# Fitting a nanobody to a bacterial GIY-YIG nuclease family protein

The surface our nanobody covers is mostly helical, with some strand and loop, and mixes hydrophobic side chains with charged ones. It belongs to a bacterial GIY-YIG nuclease family protein.

Target: MKRAWVYILKCSDGTYYTGSTTNIDLRIKEHQLGEGAEWTKKRLPIEVLFTQEMPDEDSAYLAEQKVKKWSGAKKEVLIASDWDLLQYLAKKLAFRMKK

Starting nanobody: QVQLVESGGGLVQAGGSLRLSCAASGSISDINTMGWYRQAPGKQRELVAAINILDATKYADSVKGRFTISRDNAKNTVYLQMNSLKPGDTAVYYCNLKDYNSGVREEYWGQGTQVTVSS

In silico complex, binder last:
């Protein structure tokens, strides 16, 4: 059984990139190194704003297709809606954001 | 102005099954998370399961493999299929909706439905 994720990145120009993958750690590193998508390669650095594990590859892909068509404002609402995961990350992000 | 109505609770013997339903009515945004919490007497309310608009799910460790959450977005209804019930599952089960309207998170609770598992 393969694990799968949908994710949202914020690019250097403020645009959002939505994708899906079966290896989230590797895919994020690829984007950060400029070895990801042409869109993100030209807009480094990127910031990971949202990741969500999905039951399978098909559901991750369908989630990607749904989310990528949303406005940036609607993507921002989705990012905020994952508060339980963001609450864990917010403890680390709040520590970082004080700097 | 969202109202949540739970149904499907009751008394069941250990090993049995129940299916809870929660219908949400009112003005609900496109981005929301629905879920089930439970509270046994003398204990704090705890998350049982949640499902978001992308159909991603979360479960408490104590119910994984036994409970399944699902939703019908057209009806704004969430379901909890509870299998292999144990006396320790006895609690009031509350439906929860976290609605992200216009950048503001609003949280709604149902009145609760009693689930009692006899040995």
């Amino acid at each position: 059984m393969k694990r799968a994720w949908v994710y949202i990145l914020k690019c250097s120009d403020g645009t959002y990139y939505t994708g899906s993958t079966t290896n989230i750690d590797l895919r994020i590193k690829e984007h950060q190194l400029g070895e990801g998508a042409e869109w993100t390669k030209k807009r480094l650095p990127i910031e990971v704003l949202f990741t969500q594990e999905m039951p399978d590859e098909d559901s991750a892909y369908l989630a990607e297709q749904k989310v990528k068509k949303w406005s940036g404002a609607k993507k921002e609402v989705l990012i905020a809606s994952d508060w339980d995961l963001l609450q864990y990350l917010a403890k680390k992000l709040a520590f970082r954001m004080k700097k | 102005q969202v109202q949540l109505v739970e149904s499907g609770g009751g008394l069941v013997q250990a090993g049995g099954s129940l299916r809870l339903s929660c219908a949400a009515s009112g003005s609900i945004s496109d981005i929301n998370t629905m879920g089930w919490y439970r509270q046994a007497p003398g204990k704090q309310r705890e998350l049982v399961a949640a499902i978001n608009i992308l159909d991603a799910t979360k479960y408490a460790d104590s119910v994984k493999g036994r409970f399944t959450i699902s939703r019908d977005n057209a009806k704004n209804t969430v379901y909890l299929q509870m299998n292999s019930l144990k006396p320790g599952d006895t609690a009031v089960y509350y439906c929860n909706l976290k609605d992200y309207n216009s950048g503001v998170r609003e949280e709604y609770w149902g009145q609760g439905t009693q689930v009692t598992v006899s040995s």

All structures and binding effects here are computed, and none has been tested experimentally. Numbering runs sequentially along each chain, without an antibody scheme.

At the outset, the binder's CDR1 sets I31 against target W70, K74, V77 and L78, while L54 in CDR2 meets target F50, V67 and L78. Each candidate makes substitutions in the incumbent, our best nanobody so far, and is compared with it.

## N52->G + I53->T

In CDR2, N52 grazes target Q52, and I53 grazes target K66. The pair is predicted to be neutral, so the incumbent stays. The pose shifts, and T53 reaches target L78 as binder L54 leaves it, perhaps an even trade.

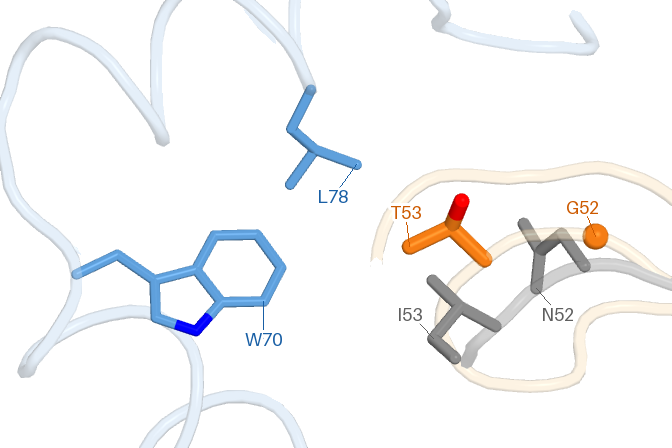
N52->G + I53->T near target W70 and L78, with the old binder overlaid on the new pose (old side chains gray, new orange, target blue). The close-ups each come from a single predicted structure, whose polar contacts are dashed; the description keeps to bonds found in a majority of the models.

## I53->V + R105->H

I53 brushes target K66, while R105 in CDR3 has no steady partner. Computed binding goes up, and we keep both substitutions. In a shifted pose, V53 skims target K66 and W70, H105 stays unengaged, and binder L54 loses target F50. These contacts don't explain the gain.

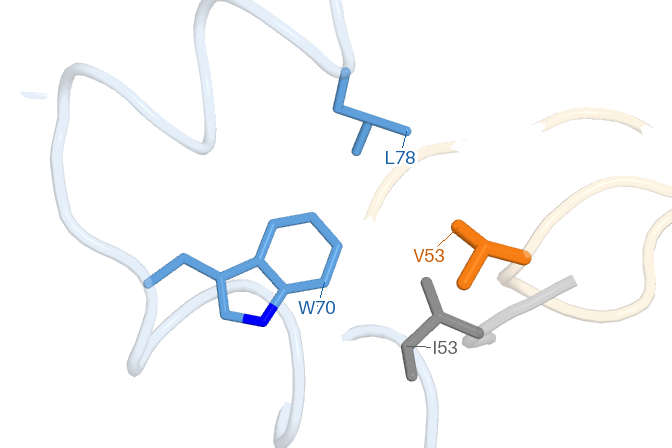
I53->V beside target W70 and L78.

## K98->L + S102->V

Neither CDR3 residue has a lasting contact. This candidate is a better predicted binder and becomes the incumbent. The pose moves, with L98 against target L85 and L89 and V102 grazing target V77. Binder Y37 gains target L89 and a hydrogen bond to the target's L86 backbone, and H105 reaches target L85. Leucine plausibly suits this greasy patch better than lysine, though we cannot separate the two substitutions.

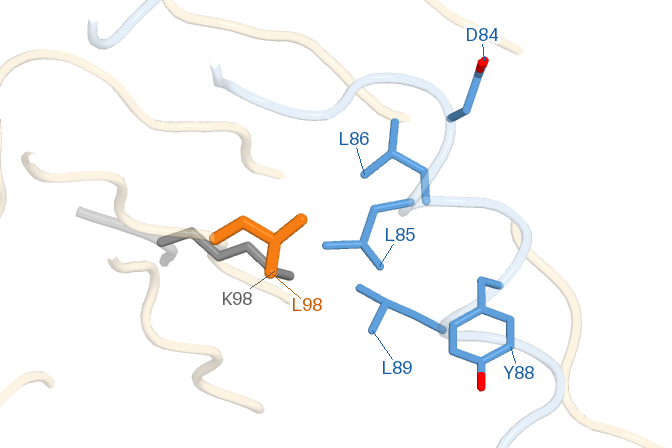
K98->L with target D84, L85, L86, Y88 and L89.

## A50->S + D55->G + Y100->F + V104->G

In CDR2, A50 lightly touches target W83 and L86, and D55 target M54 and P55. In CDR3, Y100 rests on target S81 and hydrogen-bonds to the target's D82 backbone, while V104 is unengaged. The set is predicted to be beneficial, and all four carry forward.

F100 now lies on target S81 and D84, G104 brushes that aspartate, G55 keeps its light contacts, and S50 disengages. As the pose shifts, binder Y37 loses its contacts, but Q44, K58 and L98 gain target R96, L89 and Y88, respectively. The benefit may come from this overall reseating.

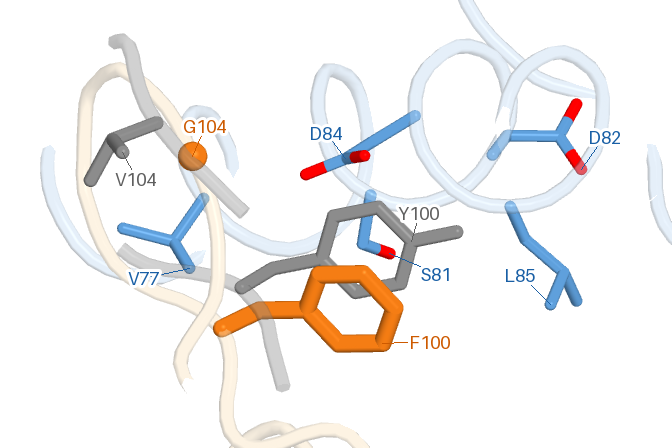
Y100->F + V104->G near target S81, D82 and D84.

## V53->R + N101->K

V53 hydrogen-bonds through its backbone to target K66, and N101 in CDR3 grazes target V77. Predicted binding is far weaker, so we keep neither. K101 still grazes that valine, but R53 puts a positive charge beside target K66, suggesting repulsion.

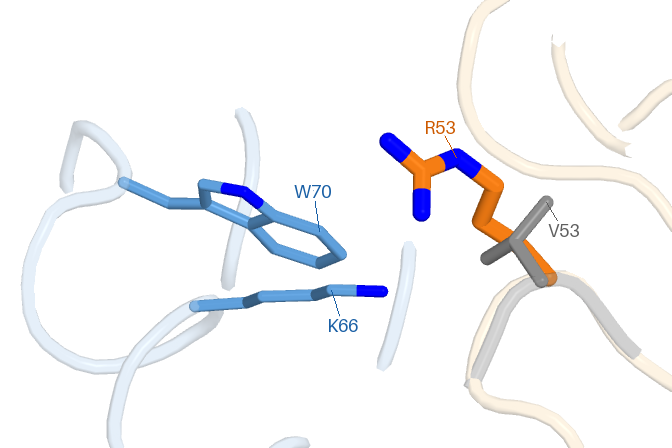
V53->R beside target K66 and W70.

## G55->P + H105->F

G55 skims target M54 and P55, while H105 lies against target D84 and hydrogen-bonds to it. Computed binding goes down, and the incumbent stands. F105 touches target D84 and Y88, but its ring cannot supply that bond. Binder L54 trades target V67, W70 and L78 for Q52 and a backbone hydrogen bond to K66, possibly because proline constrains CDR2.

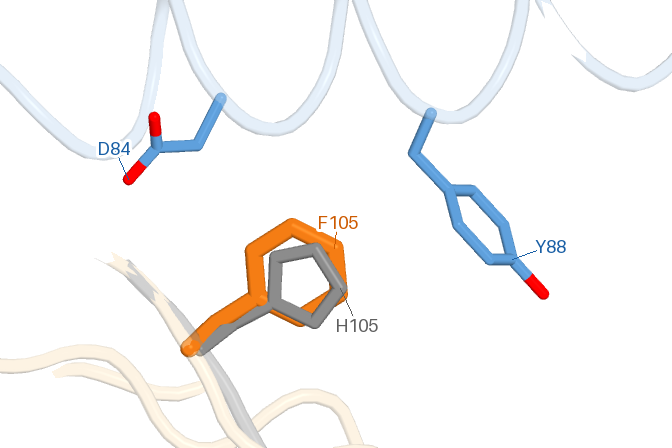
H105->F with target D84 and Y88.

## L54->Y + L98->F

L54 nestles among target A63, V67, W70 and L78, and L98 leans on target Y88. This is a much poorer predicted binder, and we drop it. No reliable pose emerges; the aromatic rings may be too bulky for one or both sites.

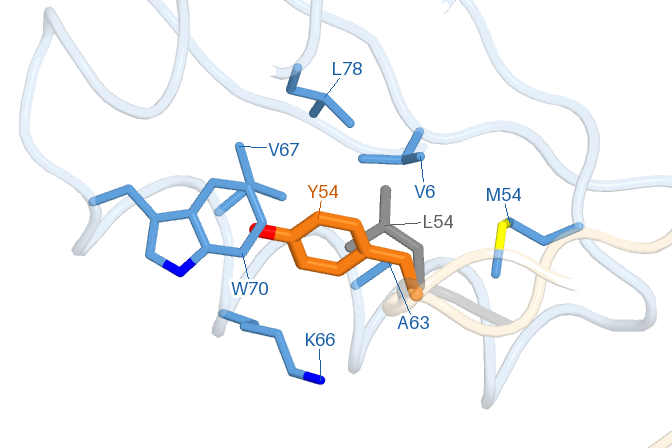
L54->Y overlaid on the earlier pose, among target A63, V67, W70 and L78.

## A56->V + G104->R

A56 in CDR2 contacts target Q52, and G104 brushes target D84. The pair is predicted to be strongly deleterious and is discarded. V56 adds target M54, but R104 finds no partner. Binder L54 loses target A63 and W70, and Q44 loses target R96, so the extra bulk may unseat the interface.

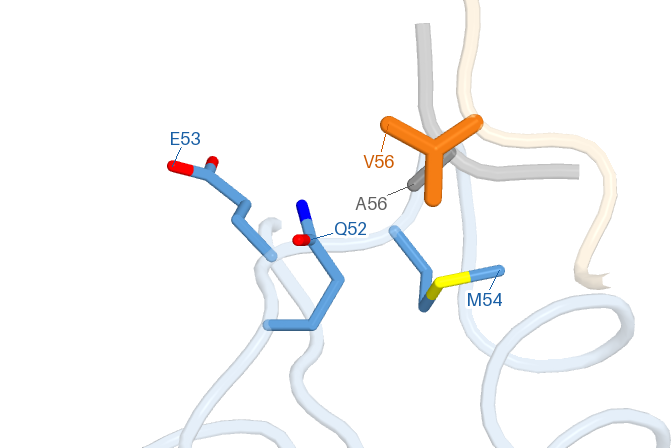
A56->V beside target Q52, E53 and M54.

## T33->E

T33 in CDR1 only just reaches target L85. Predicted binding is stronger, giving us a new incumbent, and here a single substitution earns the credit. E33 packs against that leucine, probably through the methylene groups of its longer side chain; no salt bridge appears.

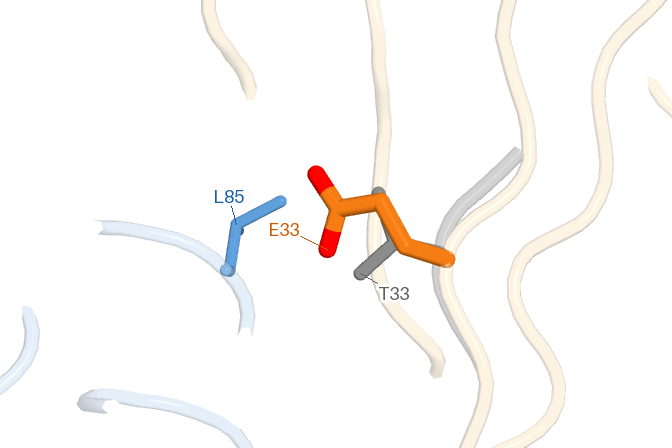
T33->E beside target L85.

## G55->W + H105->R

G55 grazes target M54 and P55. H105 contacts target Y88 and D84, hydrogen-bonding to the latter through side chain and backbone. Computed binding falls sharply, and the incumbent stays.

R105 forms a salt bridge with target D84, yet W55 has no steady contact. Binder V53 loses its bond to target K66, L54 loses target W70, and Q44 loses target F95. Tryptophan may distort CDR2 at a cost the new charge pair cannot repay.

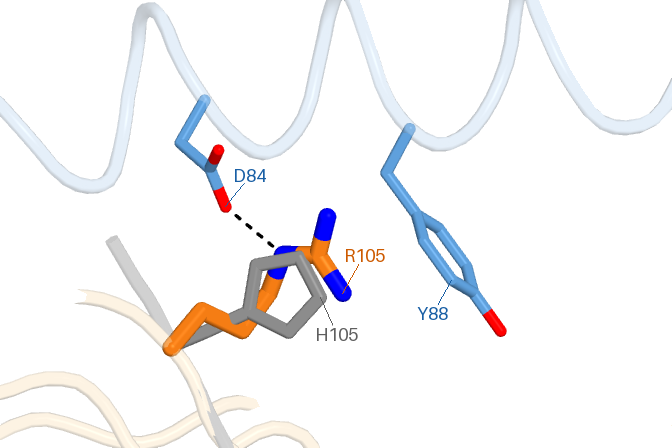
H105->R with target D84 and Y88.

## T57->G + D99->S

T57 in CDR2 brushes target P55, and D99 in CDR3 is unengaged. This candidate is expected to be a stronger binder, and we adopt it. Neither new residue holds the target, but framework E46 gains a salt bridge to target R96, and binder L54 adds target M54. The effect looks indirect, perhaps through loop shape.

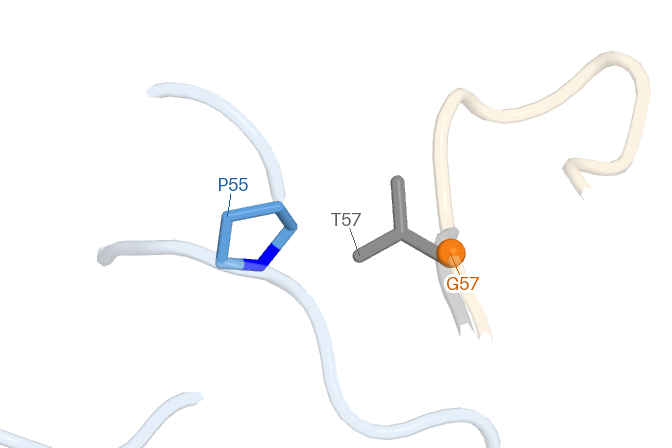
T57->G near target P55.

## I31->M + L98->V

I31 rests on target W70, K74, V77 and L78, and L98 on target Y88. Predicted binding is much weaker, so neither change survives. M31 keeps the same partners, whereas V98 loses contact, apparently too short. Binder Q44, E46 and K58 also lose target F95, R96 and L89, respectively.

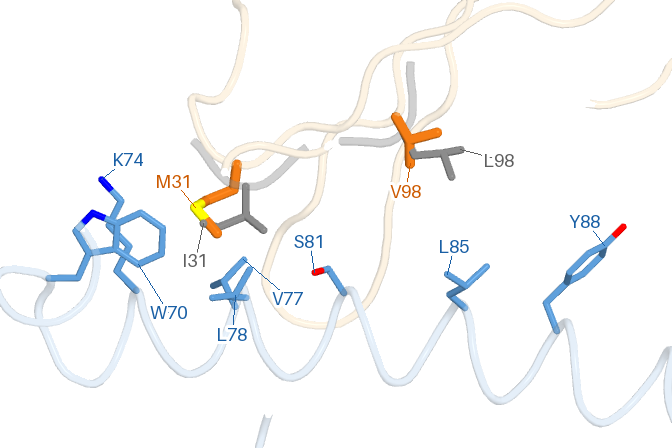
I31->M + L98->V with target W70, K74, V77, L78 and Y88.

## I31->N + H105->G

I31 covers the patch around target W70, and H105 hydrogen-bonds to target D84. The candidate is a far poorer predicted binder and is set aside. It cannot be placed with confidence. Making a hydrophobic contact polar and removing a hydrogen-bonding side chain could each contribute.

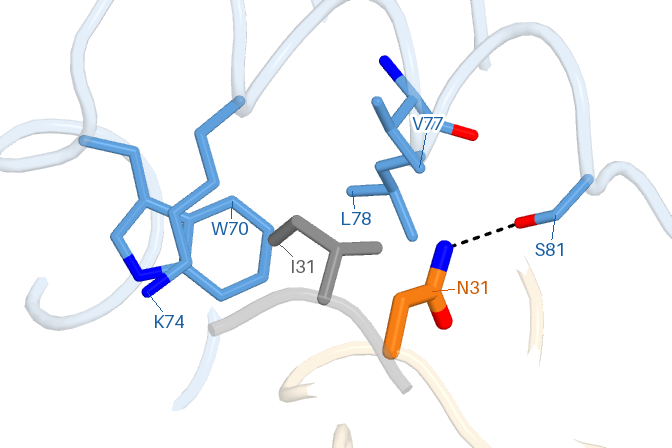
I31->N among target W70, K74, V77 and L78.

## L54->E + L98->D

L54 now contacts target F50, M54, A63, V67, W70 and L78, while L98 meets target Y88. Computed binding drops steeply, and we keep the leucines. There is no dependable pose, but burying carboxylates against such nonpolar surfaces is likely costly.

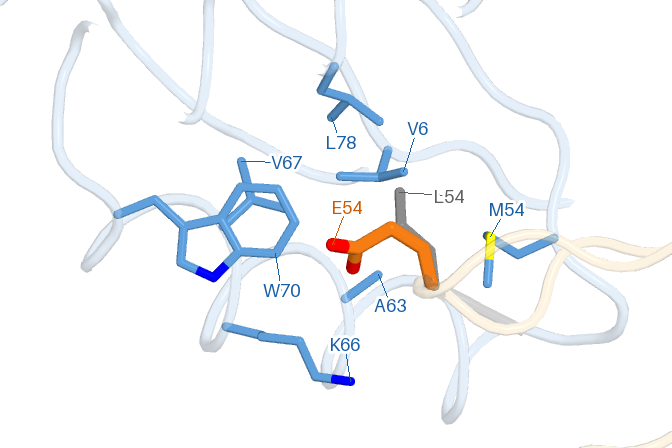
L54->E overlaid on the earlier pose, among target M54, A63, V67, W70 and L78.

## V53->Q + A56->E

The V53 backbone bonds to target K66, and A56 sits against target Q52. These substitutions are predicted to be highly deleterious, leaving the incumbent in place. The pose is uncertain; longer polar side chains may not fit this stretch of CDR2.

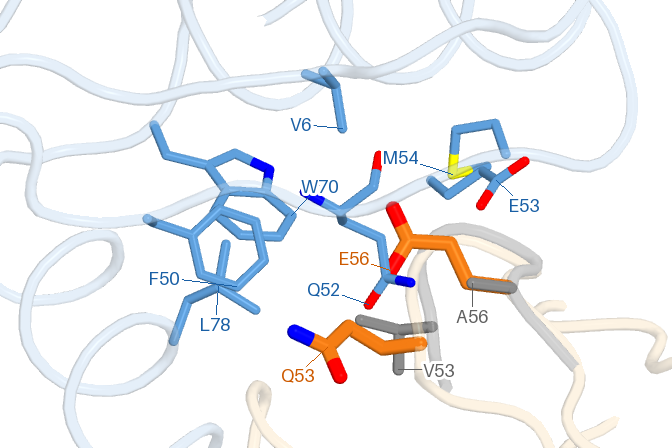
V53->Q + A56->E overlaid on the earlier pose, near target F50, Q52, E53 and W70.

## D30->N + A56->P

D30 in CDR1 forms a salt bridge with target K74, and A56 touches target Q52. We expect a much weaker binder and pass it over. No convincing pose results. Asparagine gives up the charge and proline restricts the backbone, and either might be responsible.

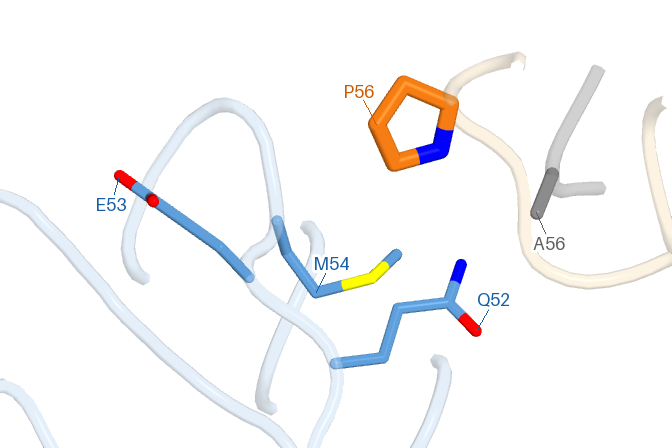
A56->P beside target Q52, E53 and M54.

## L54->K + F100->L

L54 occupies the hydrophobic pocket around target V67, and F100 lies on target S81 and D84. Predicted binding is far weaker, and the incumbent holds. Without a trustworthy pose, we can only infer that the pocket disfavors charge, and that losing the ring of F100 may add to the cost.

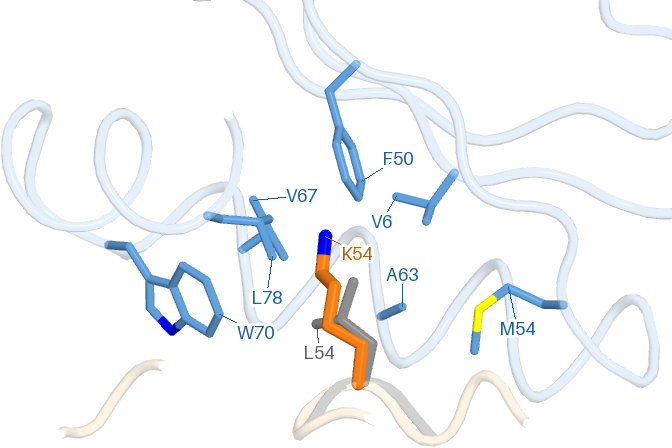
L54->K overlaid on the earlier pose, among target F50, M54, V67, W70 and L78.

## What this target wants

The best design carries T33->E + A50->S + I53->V + D55->G + T57->G + K98->L + D99->S + Y100->F + S102->V + V104->G + R105->H. It is a far better predicted binder than the start, with a confidently modeled interface.

Final nanobody: QVQLVESGGGLVQAGGSLRLSCAASGSISDINEMGWYRQAPGKQRELVASINVLGAGKYADSVKGRFTISRDNAKNTVYLQMNSLKPGDTAVYYCNLLSFNVGGHEEYWGQGTQVTVSS

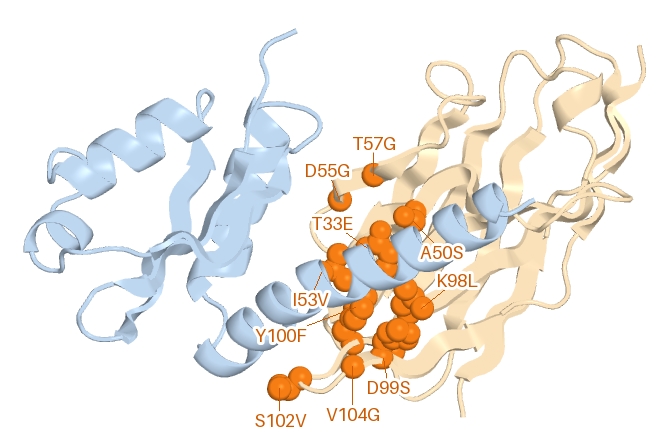
The whole final complex, with the target pale blue, the binder pale orange and side chains that differ from the start as orange spheres.

The predictions favor aliphatic anchors: I31 on the patch around target W70 and V77, L54 in the pocket around target V67, and L98 on target Y88. Around them, E33 packs against target L85, and F100 against target S81 and D84. Polar links join D30 to target K74, E46 to target R96, H105 to target D84, and the V53 backbone to target K66. Binder N52 and E107 add hydrogen bonds to target Q52 and Y88.

They also favor compact residues at binder positions 53, 55, 56 and 104. They disfavor charged or aromatic replacements for L54 and L98, a shorter side chain at 98, a polar one at 31, positive charge beside target K66, and proline at binder 55 or 56. Since most substitutions were tried together, these individual preferences remain inferences.